Researcher: The target is a bacterial response regulator, possibly a single domain of it: MPSLTIASPRLFESVPAPRLREGVGRSSGGPVVMVVSESPLMRLAMGRELAPAYGLIHAQGVASAGRRMELGAMPAAVVVDLDSVERSGSYAFLARLVERDFEGPRVLVSSRLSPDLAEAFRGSCRTHFALARPWRPGALRALMASVLGASAPLRAAVGR

The starting minibinder is: SIEESLKKFAKNPAGKDEILDALEKLAKEKGQKQVVKEIKLYRDGKEEISPDLAKDIIEYLKKQ

This is the structural model for those sequences.
């Protein structure tokens, strides 16, 4: 029986410059992660932790995230902030990803994780990973590496 | 000025109150209720803020 991965980090790292809308403007050659949150501070925090290893698409909410994917954005993974995005909207967005046959991992971030929340998203939304908020610095990056395969990209093999 | 507060914070990251006061004031001036609420989490020690994050928040708020 798969369980949500829950971590309660005590610290998290700084967020880099406020170029939030540039998530696809410059390819890093690594996988692209879409971060979905109506909280500008949370998007900044997630972006700083992920940006060295991943390209980023910043979405201000599920409507924006959905539109960007309809217009051709193809992230390798999606992170959804359940503290800022209303639960029903997050559910609808993730269910639509199933309908579209999105194959990448989905990660939930929430200060209110519970077994009931996990069950609500696991079956119908193919969402098996979550991170408790607040998390220790590096925990989001480590979880992302785990769900996307830490050995790719290897530094010696990531010559792009 | 908020830039001066950021410089002080960068020199002493344990002293966060002045930059948080400045961020809160700017967020209120910009009508950013969610940001004001979130700043209180940093003030109460429930979240951590760094000089780099503070700089990014300043730039975000100035665009609002």
């Amino acid at each position: 029986m798969p369980s949500l991965t829950i971590a309660s980090p005590r610290l998290f790292e700084s967020v880099p410059a406020p170029r939030l809308r540039e998530g696809v403007g410059r390819s890093s050659g690594g996988p692209v992660v879409m971060v979905v949150s109506e909280s500008p501070l949370m998007r900044l925090a997630m972006g700083r932790e992920l940006a060295p290893a991943y390209g980023l698409i910043h979405a201000q909410g599920v409507a924006s995230a959905g539109r960007r994917m309809e217009l051709g954005a193809m992230p390798a993974a999606v992170v959804v902030d359940l503290d800022s995005v209303e639960r029903s909207g997050s559910y609808a967005f993730l269910a639509r990803l199933v309908e579209r046959d999105f194959e990448g991992p989905r990660v939930l971030v929430s200060s209110r994780l519970s077994p009931d929340l996990a069950e609500a998203f696991r079956g119908s939304c193919r969402t098996h990973f979550a991170l408790a908020r607040p998390w220790r610095p590096g925990a989001l990056r480590a979880l992302m590496a785990s769900v996307l395969g830490a050995s790719a990209p290897l530094r010696a093999a990531v010559g792009r | 000025s908020i830039e001066e507060s950021l410089k002080k914070f960068a020199k002493n990251p344990a002293g966060k109150d002045e930059i948080l006061d400045a961020l809160e004031k700017l967020a209120k001036e910009k009508g950013q209720k969610q940001v004001v609420k979130e700043i209180k989490l940093y003030r109460d020690g429930k979240e951590e803020i760094s000089p780099d994050l503070a700089k990014d928040i300043i730039e975000y708020l100035k665009k609002q």

Modeller: All structures and binding changes here are computed predictions, not observations.

Researcher: The first trial changes the binder's fourth helix: I to W at position 57 and E to F at 59. The starting design has no reliable placement, so their contacts are unknown. Does predicted binding exceed, match or fall short of the start?

Modeller: It falls short, so the start remains the parent sequence. The variant also lacks a dependable placement, leaving no contacts to explain why.

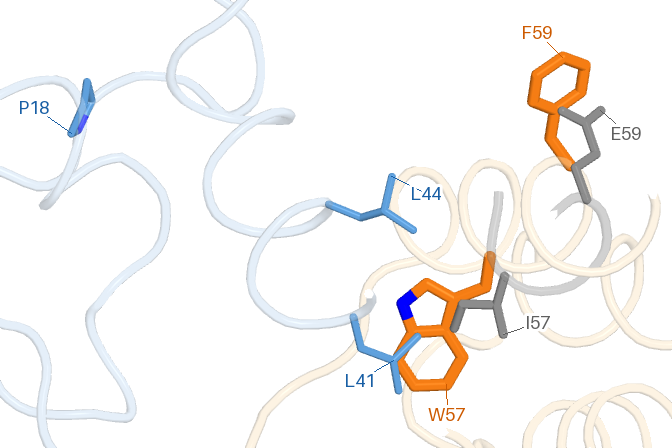
I to W at 57 and E to F at 59, with old side chains gray, new ones orange and target P18, L41 and L44 blue. The close-ups each come from a single predicted structure, whose polar contacts are dashed; a bond that most other predictions lack is treated as absent in the text.

Researcher: Is predicted binding poorer with Y to K at position 60, in the same unplaced helix?

Modeller: Yes, and it is dropped. Placement stays uncertain, so the cause is unclear.

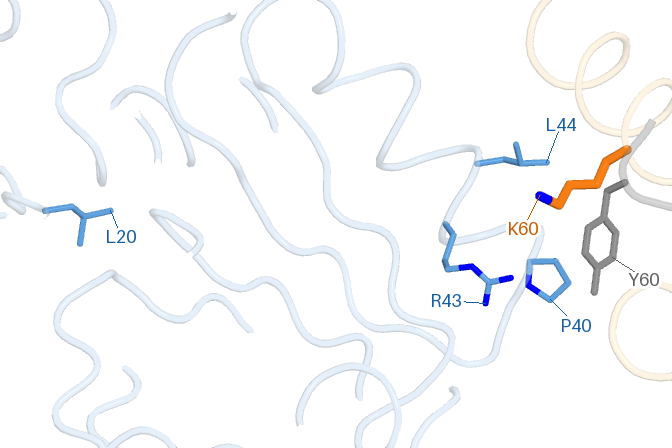
Y to K at 60, with target P40, R43 and L44.

Researcher: Do E to D at loop position 47 and L to F at 53 in helix four, both without known contacts, raise predicted affinity?

Modeller: Yes, and this becomes the parent sequence. The binder now settles into place: D47 forms a salt bridge with target R133, and F53 rests against target L44, A45 and R48. Charge pairing and a broad nonpolar ring could both help.

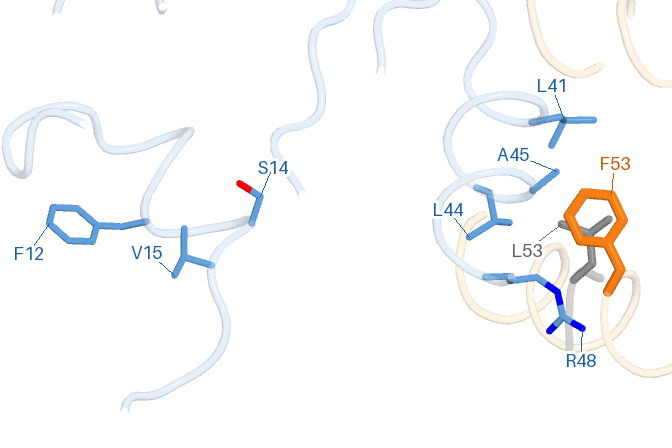
L to F at 53, with target L44, A45 and R48.

Researcher: Next come D to S at position 52 and F to I at 53. D52 has a backbone hydrogen bond with target R48, beside F53's patch. Up, down or flat?

Modeller: Far down in the prediction, with no trustworthy placement. Isoleucine may cover the patch poorly, but losing the acid near R48 could also matter.

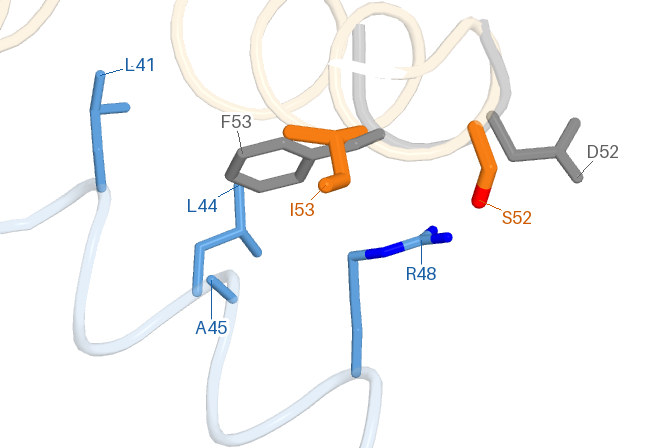
F to I at 53 and D to S at 52, overlaid on the earlier pose with target L44, A45 and R48.

Researcher: How does F to Y at position 53 alone, on that same patch, compare with the parent sequence?

Modeller: Its predicted binding falls short, and placement becomes uncertain. The added hydroxyl probably suits this largely nonpolar spot badly. F53 stays.

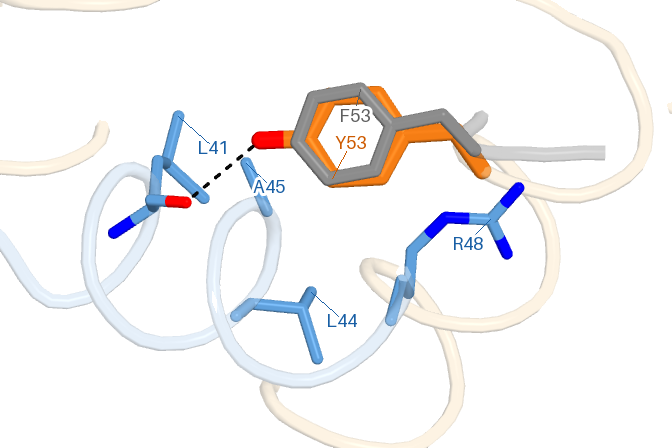
F to Y at 53, with target L44, A45 and R48.

Researcher: In helix three, Q34 touches target P40. Does Q to K at position 34 weaken modelled binding?

Modeller: No, it strengthens it and is kept. K34 still touches P40, adding a salt bridge to target E38 and a hydrogen bond to its backbone. Complementary charge likely helps. Binder I57 also reaches target L44.

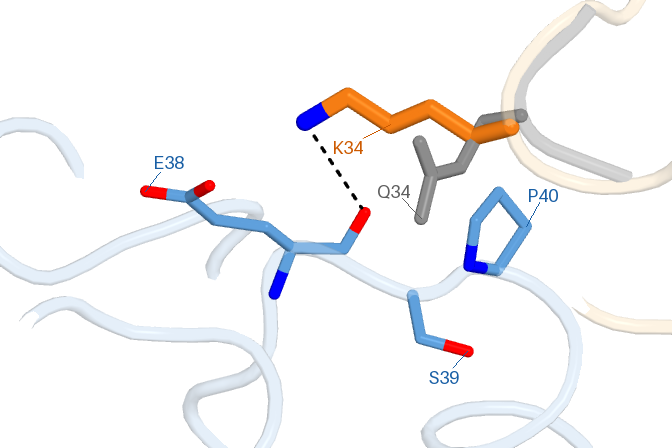
Q to K at 34, with target E38 and P40.

Researcher: Binder I39 and Y42, in helix three, only graze target L41. Do I to L at position 39 and Y to R at 42 improve predicted affinity?

Modeller: Yes, and both carry forward. L39 sits against target L41, and binder D47 gains target P134, although binder K34, E38 and I57 lose contact with target P40, S39 and L44, respectively. R42 lies near target R133, an unfavorable charge match. Better leucine packing may outweigh that, but neither mutation is isolated.

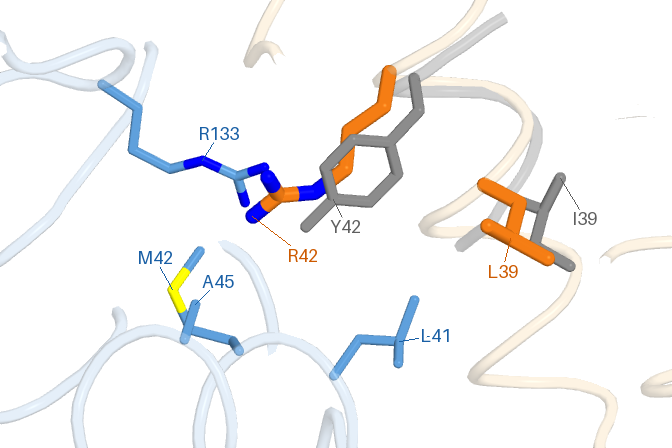
Y to R at 42 and I to L at 39, with target L41 and R133.

Researcher: Up, down or flat for L to M at position 39, against target L41?

Modeller: Sharply down, by prediction, so L39 stays. Methionine only brushes L41, and binder D47 loses target P134. Binder K34 and E38 regain target P40 and S39, but leucine's branched shape seems to matter more.

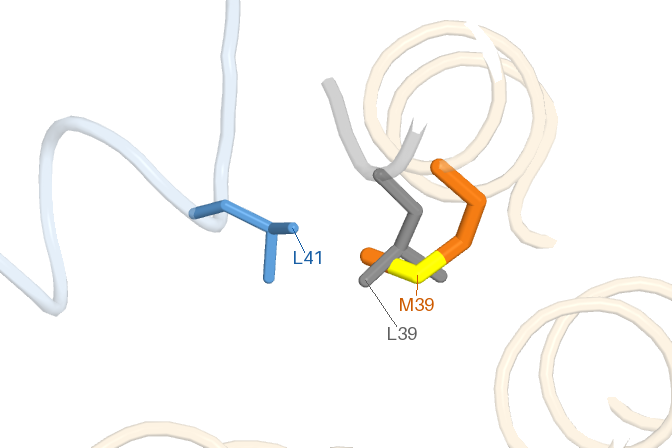
L to M at 39, with target L41.

Researcher: Binder loop residue E48 has no consistent partner. How does E to L at position 48 compare?

Modeller: It roughly retains predicted binding and is not adopted. L48 meets target P134 while binder D47 loses it, perhaps an even trade. Binder K34 and E38 add contacts along target E38 to P40, without evident benefit.

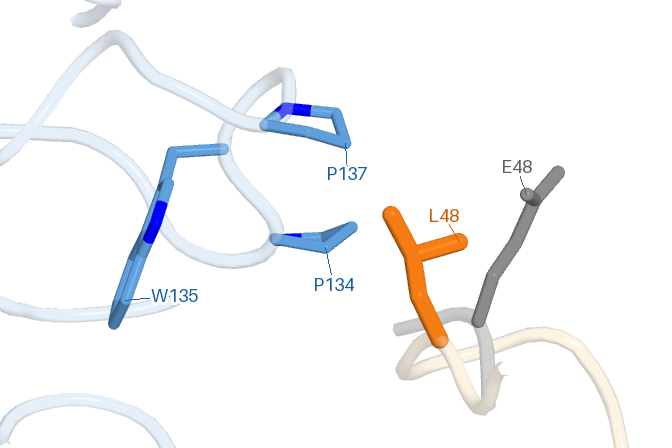
E to L at 48, with target P134 and P137.

Researcher: V35, in helix three, lies against target P40 and L41. Is V to P at position 35 expected to bind more poorly?

Modeller: No, it is predicted to bind far more strongly, making a new parent sequence. Proline keeps both contacts, while binder E38 gains target M42 and binder Y60 gains target L41. Proline can be accommodated near a helix's start, and its rigidity may seat the neighbors better.

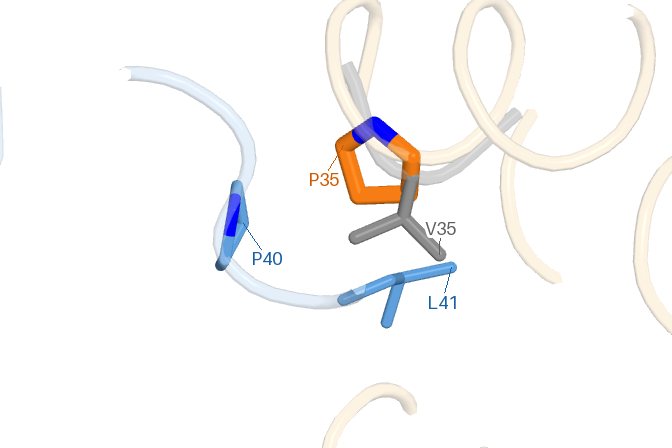
V to P at 35, with target P40 and L41.

Researcher: Binder R42 is near target R133, and I57 touches target L41. Do R to Y at position 42 and I to L at 57 gain affinity?

Modeller: No, predicted affinity drops greatly and no reliable placement remains. Removing the like charge does not rescue the pair. Isoleucine's shape may matter, but either mutation could be responsible.

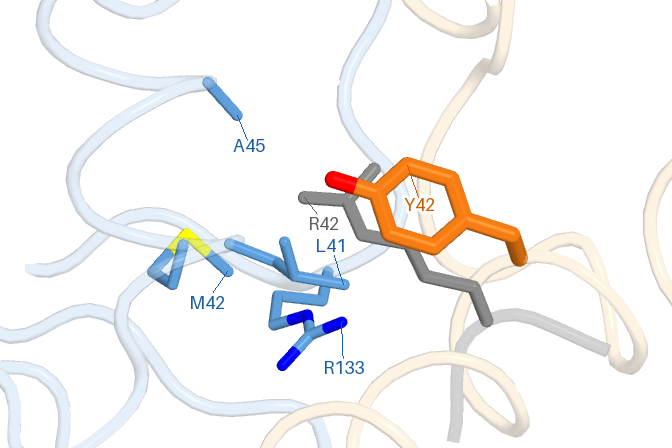
R to Y at 42, overlaid on the earlier pose with target L41 and R133.

Researcher: G45, in helix three, skims target P134. Up, down or flat for G to M at position 45?

Modeller: About flat in the model, so glycine stays. Methionine reaches target S111, and the binder's own L41 meets target D83 and R133. These nonpolar contacts with polar residues probably add little.

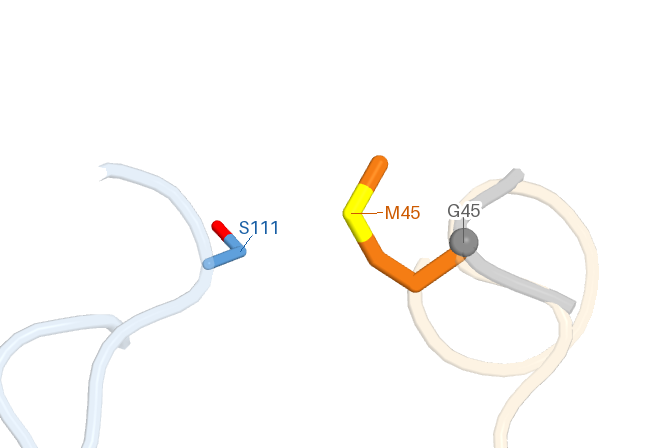
G to M at 45, with target S111.

Researcher: In the parent sequence, binder L41 in helix three grazes target D83 and R133, and I57 contacts target L41. How do L to Y at position 41 and I to L at 57 compare?

Modeller: They fall far short in predicted binding, with placement uncertain. Leucine at 57 recurs in two large losses, which casts suspicion on it, though tyrosine might also crowd the interface.

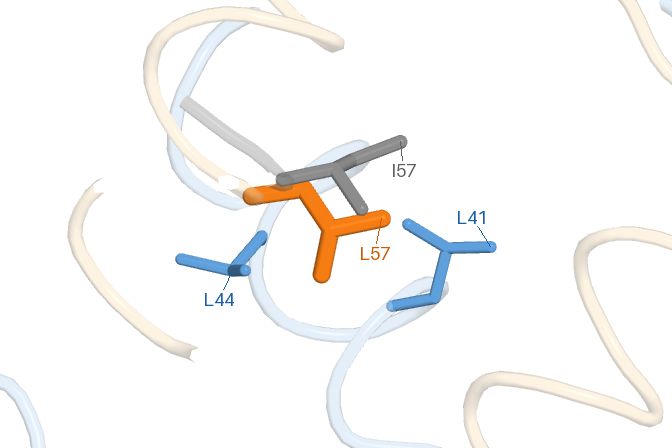
I to L at 57, with target L41 and L44.

Researcher: Binder Y60 covers target P40 and L41. Does Y to V at position 60 bind more poorly in the model?

Modeller: Yes, much more poorly. Valine makes only glancing contact with target L41 and L44, and binder E38 loses target M42. It is probably too short to replace the ring.

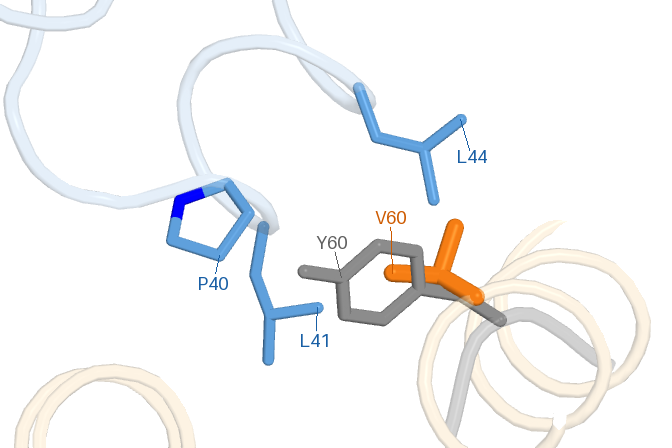
Y to V at 60, with target P40, L41 and L44.

Researcher: Do R to K at position 42, near target R133, and I to K at 57, against target L41, raise predicted affinity?

Modeller: No, it falls steeply and the binder cannot be placed reliably. Burying a charge against leucine is a plausible cause, though position 42 changes too.

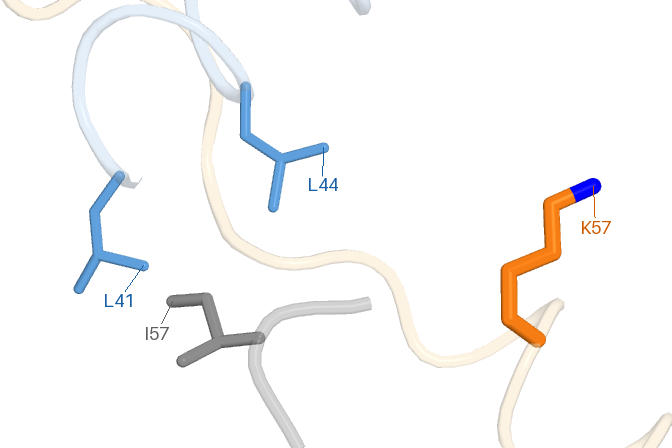
I to K at 57, overlaid on the earlier pose with target L41 and L44.

Researcher: Binder E38 and D47 both form salt bridges with target R133. E38 also touches target L41 and M42, and D47 touches P134. Up, down or flat for E to A at position 38 with D to A at 47?

Modeller: Far down in the prediction, with no dependable placement. Alanines can supply neither salt bridge and offer less packing, which likely explains it, though each residue's share is unknown.

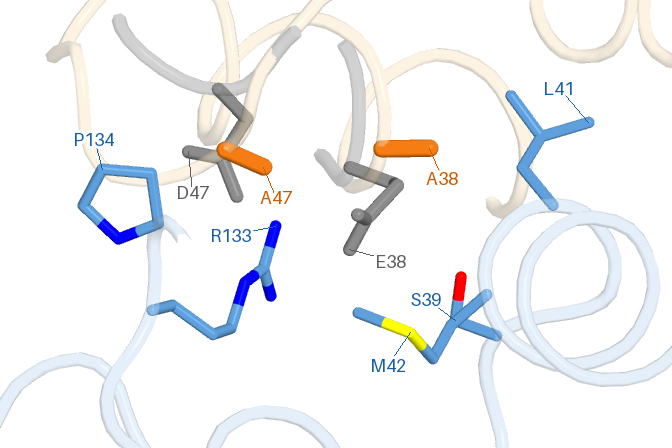
E to A at 38 and D to A at 47, overlaid on the earlier pose with target L41, M42, R133 and P134.

Researcher: Which design is best overall?

Modeller: The one carrying K34, P35, L39, R42, D47 and F53, predicted to bind far better than the start, with a confidently modelled interface: SIEESLKKFAKNPAGKDEILDALEKLAKEKGQKKPVKELKLRRDGKDEISPDFAKDIIEYLKKQ

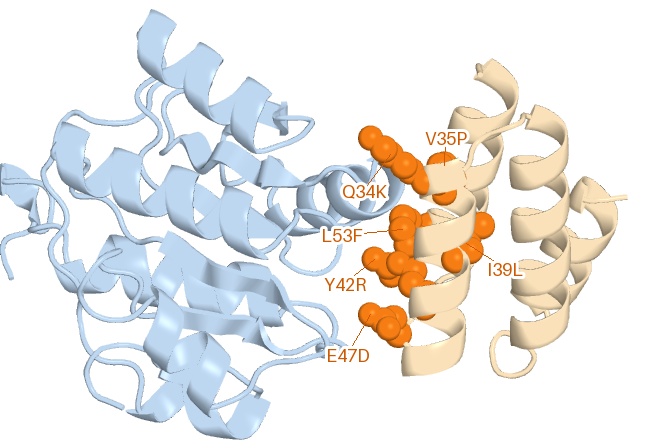
The final complex, with the target pale blue, the binder pale orange and changed side chains as orange spheres.

Researcher: What does this target want from a binder?

Modeller: The predictions favor closely fitted nonpolar side chains over target P40, L41, L44 and A45: proline at binder position 35, leucine at 39, phenylalanine at 53 and tyrosine at 60. Isoleucine at 57 appears to belong, though it is never changed alone.

Around that patch they favor complementary charges: binder E38 and D47 for target R133, D56 for target R48, and K34 near target E38, although that last salt bridge is absent from the final model.

Extra nonpolar bulk at 45 or 48 brings no clear predicted gain. The predictions argue against methionine at 39, a hydroxyl on the ring at 53, valine or lysine at 60, and removing both acids that face target R133.